The chemical problem at this site on an aldo-keto reductase from Bacilli is its mixed surface: leucines and tyrosines lie among aspartates and exposed loop backbone. A binder has to cover the greasy parts without burying polar groups unpartnered. All structures and binding effects here are model predictions, not experimental findings.

Target sequence, possibly a single domain: MTLYDKFYLNDGTTLPHVGLGTVHIQGGKGIHQVHSALDVGYRVLDTATGYNNEGMVGEAVRSSSIPREQLYVSDKLPGLAHQYDKAIDLIQETLYRTGLDYFDKYLIHWPNPKEGLYVEAWQALVDAQKYGLIKTIGVSNVFT

Starting nanobody: EVQLVESGGGLVQAGGSLRLSCVASGITISDHLIAWYRQPPGNERDWVATIFRSRLNYADSVKGRFTVSRDNAKNTLYLQMNSLEPEDTATYYCWDFRNRIWGQGTLVTVSS

In silico complex, binder last:
């Protein structure tokens, strides 16, 4: 876990921002729920491919009166057994599903250290960051 | 059929400028992740710049000298190259990540 995984928006003296986990938020009602959270001060939105809600989260972000640069949107891939080309395709698909131009954070969960495949998936995140699709990349471990 | 066609290459003196074009067909270029790459003589292709929707990113070696722009009406991507150096000599390609296709390239030669 890195400093950037703590909802810590970096003046060195502020409290961590409370992030909205979206795992149980879906559909058109979900858009209203996200907007209500933004109205009360949430600025961090966490989704994942497995939540089956990336389209809703993207719509809520794009329809918000809050500028995109003031929102912190994160996505993640469950599992780690992806070849490079597949990982690049998956990242592109998440951008198409959300309608967003980029993610602020993209995390690969590290459930199995099988050689080669986690290296390829990591390289895909590195390249996606280089291309401007992802600002911050990381690997999640169960323990520190 | 998806096709990318680069043009605008040529011979230019160091310090000069050149503008390359990449004309797309079979896709709407504003919807795709597109990159400029270059291949110096005898070397591998190197990434130069990427555009996706509103996002632009550049290799460190070209930041401040090269600019990518897009004309959606002409379905065309541009690479404006300023302050050219002999090390910029290469064949320049555009690449569509979604379809995994290259253009045929356009040669840029920068003489000292």
């Amino acid at each position: 876990m890195t400093l950037y995984d703590k909802f810590y928006l970096n003046d060195g003296t502020t409290l961590p921002h409370v992030g909205l986990g979206t795992v149980h938020i879906q559909g058109g009602k979900g858009i209203h729920q996200v907007h209500s959270a933004l109205d009360v001060g949430y600025r961090v939105l966490d989704t994942a491919t497995g939540y089956n809600n990336e389209g809703m989260v993207g719509e809520a972000v794009r329809s918000s009166s809050i500028p995109r640069e003031q929102l912190y949107v994160s996505d993640k891939l469950p599992g780690l057994a992806h070849q490079y080309d597949k990982a690049i395709d998956l990242i592109q698909e998440t951008l198409y599903r959300t309608g967003l131009d980029y993610f602020d954070k993209y995390l690969i969960h590290w459930p199995n250290p099988k050689e080669g495949l986690y290296v390829e998936a990591w390289q895909a995140l590195v390249d996606a960051q280089k291309y401007g699709l992802i600002k911050t990349i990381g690997v999640s471990n169960v323990f520190t | 059929e998806v096709q990318l066609v680069e043009s605008g290459g040529g011979l230019v003196q160091a310090g000069g400028s050149l503008r390359l074009s990449c004309v797309a067909s079979g896709i709407t270029i504003s919807d795709h992740l597109i990159a400029w790459y270059r291949q110096p003589p005898g070397n591998e292709r190197d990434w130069v710049a990427t555009i996706f929707r509103s996002r632009l990113n550049y290799a460190d070696s070209v930041k401040g000298r090269f600019t990518v722009s897009r004309d959606n009406a002409k379905n065309t991507l541009y690479l404006q190259m300023n302050s050219l150096e002999p090390e910029d000599t290469a064949t320049y390609y555009c690449w569509d990540f979604r379809n995994r296709i290259w253009g045929q390239g356009t040669l840029v030669t920068v003489s000292s």

Numbering is sequential along each chain, with no antibody scheme. Initially the binder's framework residues Tyr37 and Trp47 meet the target's helical Tyr131, CDR2 lies against the loops around target Asp101 and Gly132, and CDR3 reaches the helix bearing target Asp85 and Asp89. Each step makes swaps in the parent, the best design so far, and is compared with it.

The modeled complex suggests that R53K/R55I greatly loosens binding. In the parent's CDR2, Arg53 hydrogen-bonds to the backbone of target Leu95 and Leu100, and Arg55 to that of Gly132. The variant has no reliable pose. Lysine may be unable to bridge backbone groups as arginine does, but this step cannot separate the swaps.

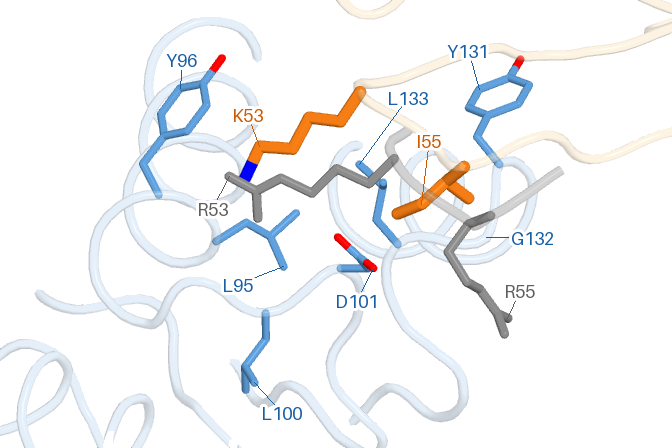
R53K/R55I near target Leu95, Leu100, Asp101 and Gly132, with old side chains gray, new ones orange and target residues blue. In every panel, a dashed line is a polar contact in that particular model; the discussion ignores those that don't recur across predictions.

In silico, T50N/N57E/F97L should raise affinity, and it becomes the parent. In CDR2, Asn50 keeps threonine's contact with target Tyr131 and adds a hydrogen bond to its backbone. Glu57 stays against target Tyr131 and Gly132 but gives up a bond to the Lys130 backbone. In CDR3, Leu97 reaches target Ile88 and Gln92 as well as Tyr131, which Phe97 already touched. The new bond and broader packing plausibly share the credit.

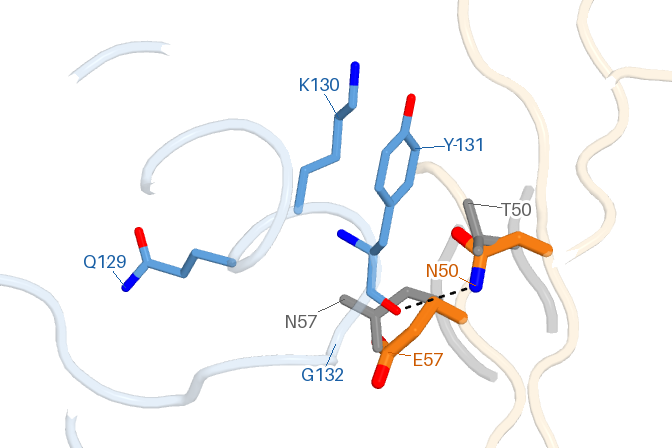
T50N and N57E beside target Lys130, Tyr131 and Gly132.

For the binder carrying D31W/F52S/R100K, predicted association is strongly disfavored. The parent's Asp31, in CDR1, bonds through its backbone to target Tyr96; its Phe52, in CDR2, covers target Leu95, Asp101 and Leu133; and its Arg100, in CDR3, forms salt bridges with target Asp85 and Asp89. No dependable pose emerges. Uncovering the leucines is one possible cause, since serine is small and polar.

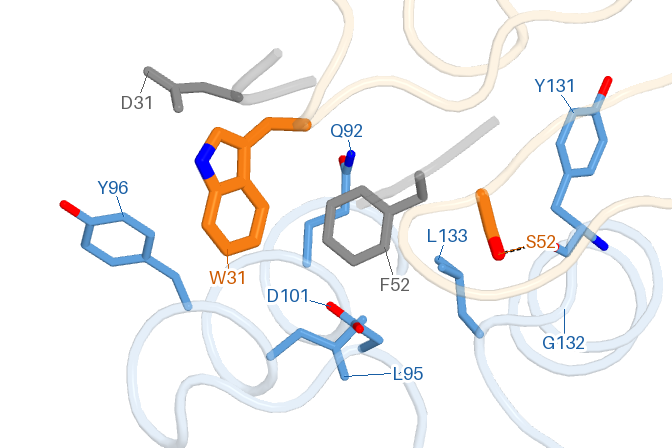
D31W and F52S near target Leu95, Tyr96, Asp101 and Leu133.

Given E57F/L97Q, the binder is predicted to bind worse. Phe57 touches the same target residues as glutamate did. Gln97 still meets target Ile88 and Tyr131 and now hydrogen-bonds to Gln92. Elsewhere, binder Arg55 gains a bond to the target's Asp101 backbone, while binder Leu33 leaves target Leu133. The added bonds may not repay the lost packing and the cost of putting an amide beside an isoleucine.

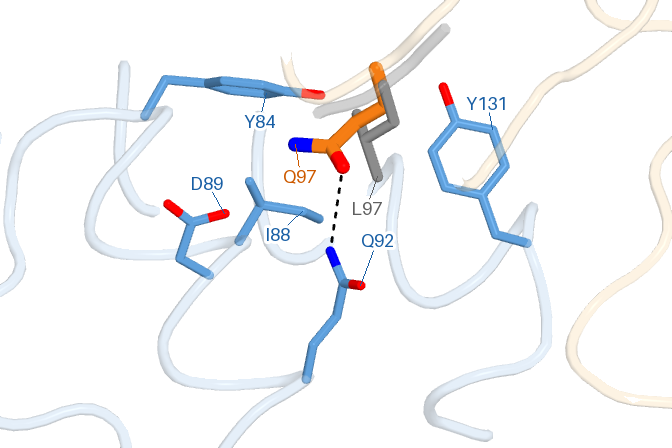
L97Q near target Ile88, Gln92 and Tyr131, with the parent laid onto the new pose.

Modeling suggests that R55I tightens binding, and it is carried forward. Arg55 lay against target Asp101 and Tyr102 and bonded to the Gly132 backbone; Ile55 simply rests on Asp101 and Gly132. A compact nonpolar group may cost less to bury, and it removes a positive charge that sat near target Lys135 in the starting complex. This points to R53K as the trouble in the first step, although the parent differed.

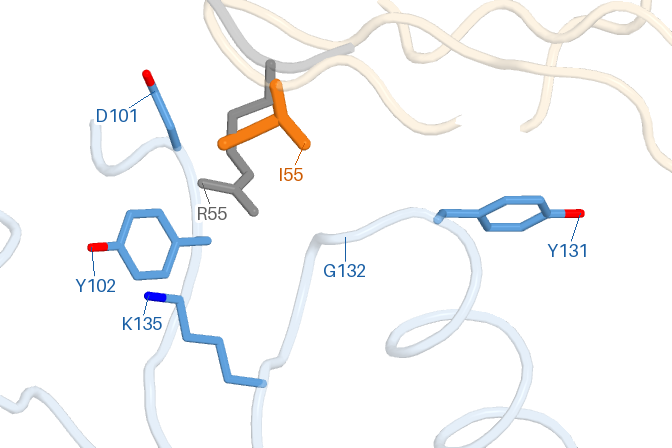
R55I among target Asp101, Tyr102, Gly132 and Lys135.

N50T/I55T/E57N should sharply lower computed affinity. Thr50 loses the bond to the target's Tyr131 backbone, and Thr55 keeps Gly132 but not Asp101. Asn57 regains its bond to the target's Lys130 backbone while slipping off Tyr131, and binder Arg100 packs less against target Asp85. The restored bond apparently cannot offset the losses.

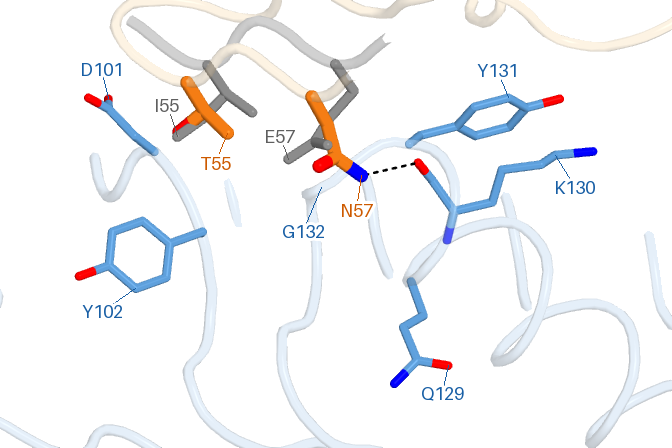
I55T and E57N near target Asp101, Lys130, Tyr131 and Gly132.

With L33I/N50W/R100Y, modeled association is far less favorable than the parent's. Leu33, in CDR1, had rested on target Tyr131 and Leu133, and the variant finds no trustworthy pose. Tryptophan may crowd the spot where Asn50 met the target backbone, and tyrosine lacks the charge that paired Arg100 with the target's aspartates.

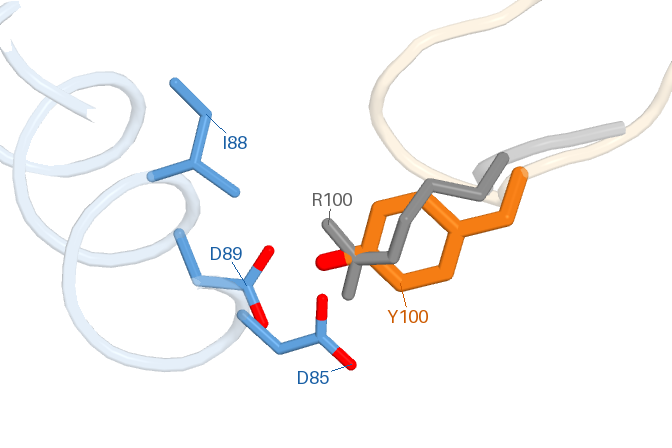
R100Y near target Asp85, Ile88 and Asp89, with the variant laid onto the parent's pose.

If the binder is given N50V/R100W, it is expected to bind much worse. The model cannot place it with confidence. Valine's side chain cannot replace Asn50's hydrogen bond to target Tyr131, nor can tryptophan form Arg100's salt bridges, so either loss could be responsible.

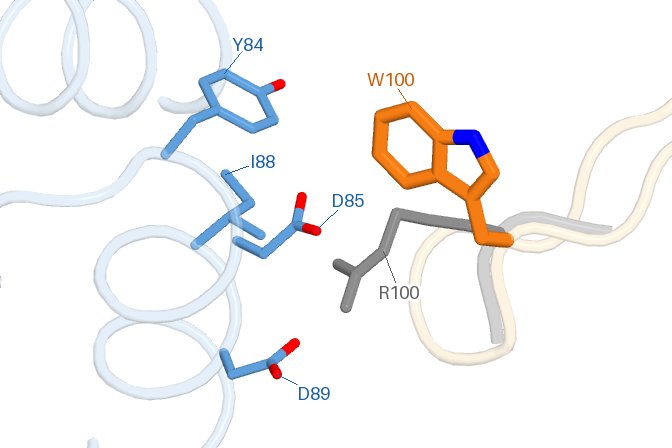
R100W near target Asp85 and Asp89, with the variant overlaid on the parent's pose.

The model indicates that F52G/R100W loosens binding severely. The pose is again uncertain. Glycine removes the ring that covered target Leu95 and Leu133, while tryptophan leaves Asp85 and Asp89 without their positive partner. Their separate costs are unknown.

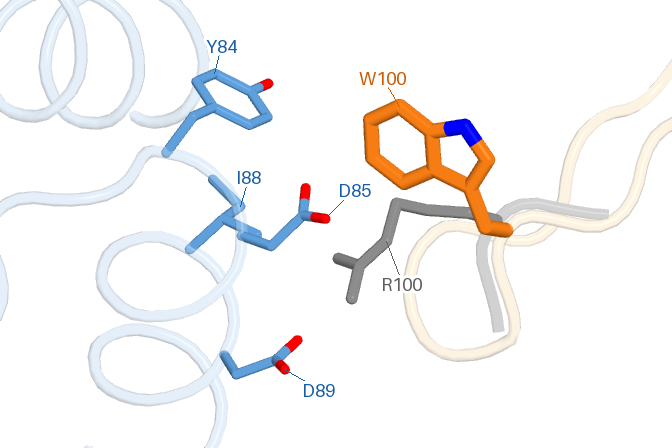
R100W beside target Tyr84, Asp85, Ile88 and Asp89, superimposed on the parent's pose.

In silico, H32Y/L97I/R98E should reduce affinity greatly. In the parent, CDR1's His32 grazes target Tyr96, CDR3's Arg98 lies against it, and Leu97 sits among target Ile88, Gln92 and Tyr131. No convincing complex forms. Isoleucine's earlier branch may fit poorly, or glutamate may be unwelcome near an acidic helix.

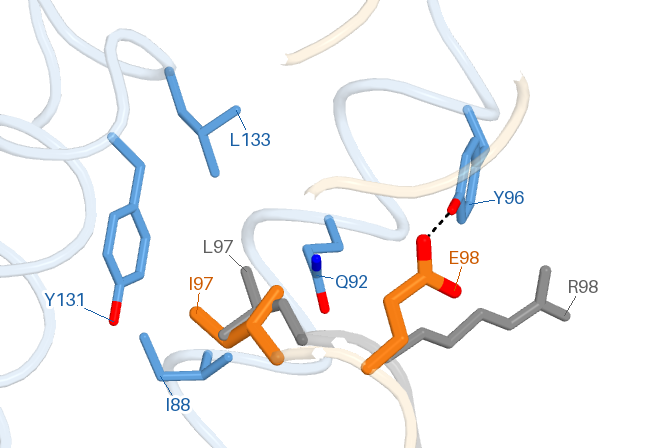
L97I and R98E near target Ile88, Gln92, Tyr96 and Tyr131.

For the binder carrying D31G/L33F/L97Y, predicted association falls far below the parent's. There is no reliable pose to inspect. Binder Leu33 and Leu97 both touched target Tyr131, and larger rings may overfill that space. Glycine could also loosen the CDR1 backbone that bonds to target Tyr96.

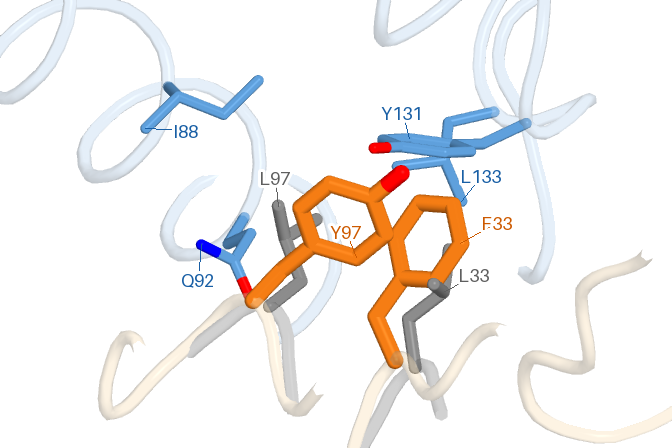
L33F and L97Y near target Ile88, Gln92, Tyr131 and Leu133, with the variant laid onto the parent's pose.

With D31N/N99S, the binder is expected to bind about as well as the parent, which stays in place. Asn31 only brushes target Tyr96, losing Asp31's backbone bond, and CDR3 position 99 makes no lasting contact with either side chain. That bond therefore seems to contribute little.

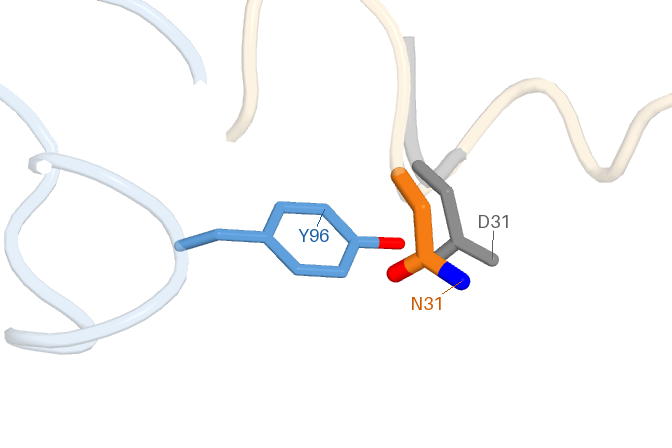
D31N beside target Tyr96.

Modeling suggests that R53G/I55V weakens binding greatly. Its placement is unresolved. Glycine cannot reproduce Arg53's bonds to the backbone of target Leu95 and Leu100, and valine offers less surface to Asp101 and Gly132. Losing the arginine is the more drastic change and would fit the first step, but it is not tested alone.

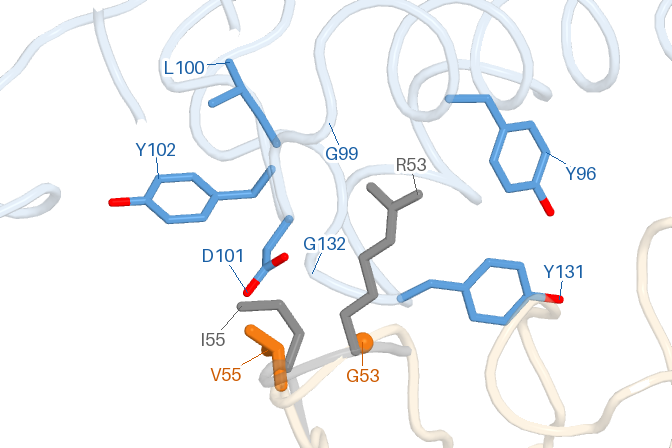
R53G/I55V near target Leu100, Asp101 and Gly132, overlaid on the parent's pose.

N50T/E57N should lower computed affinity by a wide margin. Thr50 still touches target Tyr131 but loses the backbone bond, and Asn57 leaves Gly132. CDR2 contacts shift: binder Phe52 trades target Asp101 for Tyr96, Arg53 also meets Tyr96, and Ile55 reaches Tyr102. The pair is thus costly even without I55T, which supports keeping Asn50 and Glu57 together.

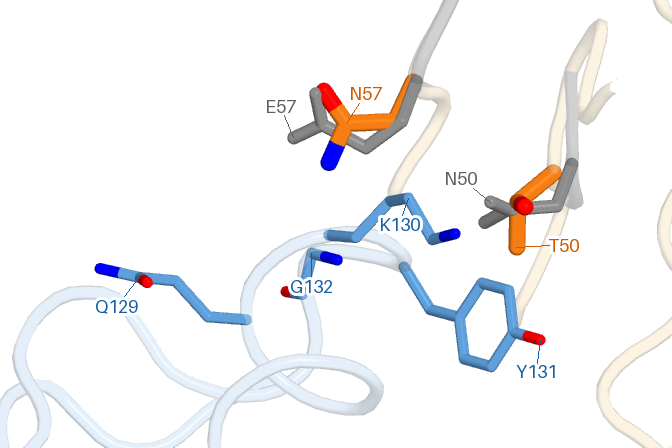
N50T and E57N beside target Lys130, Tyr131 and Gly132.

For the binder carrying N50W, predicted association is heavily disfavored. This swap alone leaves no credible pose. The indole is probably too large for the place where asparagine bonds to the target's Tyr131 backbone, and it could by itself account for the L33I/N50W/R100Y result.

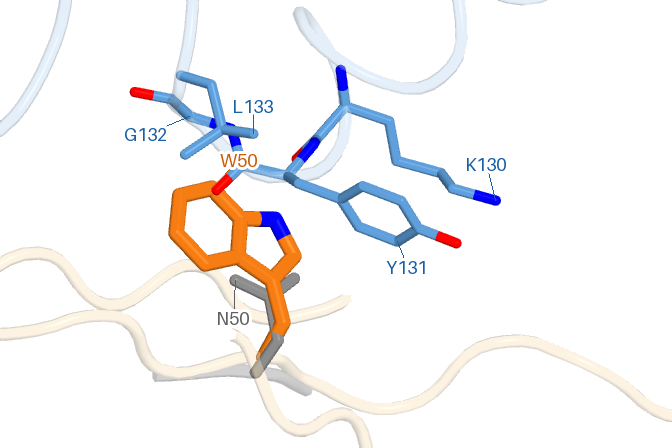
N50W near target Lys130, Tyr131, Gly132 and Leu133, superimposed on the parent's pose.

If the binder is given R98P/N99S, it is predicted to bind better, and both swaps are kept. Arg98 lay against target Tyr96, whereas Pro98 only skims Gln92 and Tyr96; Ser99 stays clear of the target. Binder Phe52 gains target Tyr96 and Arg53 gains Gly99, while binder Leu97 leaves Tyr131 and Arg100 packs less on Asp85 but keeps its salt bridges. These exchanges do not clearly explain the gain. Proline may stiffen CDR3 in a useful shape, and it is the likelier contributor because N99S accompanied an unchanged result earlier.

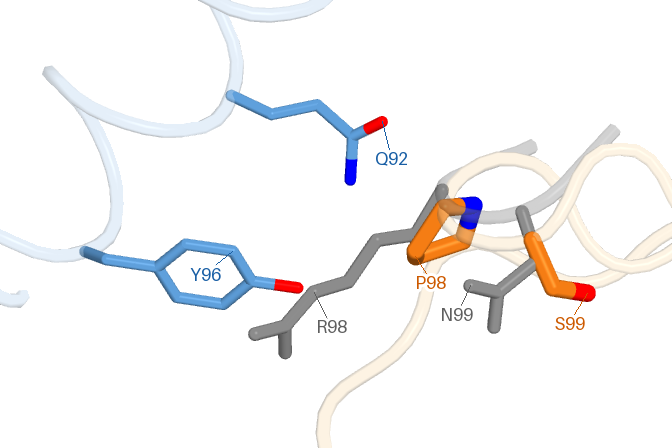
R98P/N99S near target Gln92 and Tyr96.

The best design overall carries T50N/R55I/N57E/F97L/R98P/N99S. It has a confidently modeled interface and is predicted to bind far better than the starting nanobody.

Final sequence: EVQLVESGGGLVQAGGSLRLSCVASGITISDHLIAWYRQPPGNERDWVANIFRSILEYADSVKGRFTVSRDNAKNTLYLQMNSLEPEDTATYYCWDLPSRIWGQGTLVTVSS

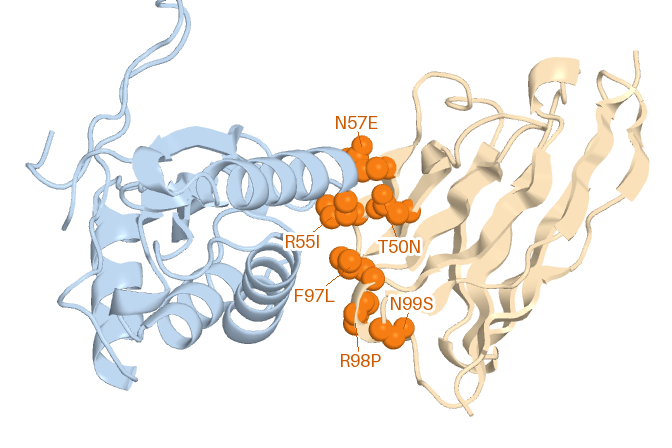
The final complex, with the target pale blue, the binder pale orange and side chains that differ from the start as orange spheres.

The predictions favor a binder that surrounds target Tyr131, using Leu33, Tyr37, Trp47 and Trp95, with a small hydrogen-bonding amide at position 50 and Glu57 alongside. They favor isoleucine over arginine at binder position 55, leucine at 97 against target Ile88 and Gln92, and Pro98 with Ser99 in CDR3. The best design also retains Phe52 over the target's leucines, Arg53 bonded to target backbone, Ser54 bonded to target Asp101, and Arg100 paired with target Asp85 and Asp89.

The clearest thing to avoid is tryptophan at binder position 50, followed by reverting 50 and 57 together. Shrinking Phe52, replacing Arg53 or Arg100, and putting rings at 33 and 97 also accompany large predicted losses, though only in combination with other swaps. Extra hydrogen bonds alone do not ensure a predicted gain: the favored designs combine well-placed polar groups with compact nonpolar packing.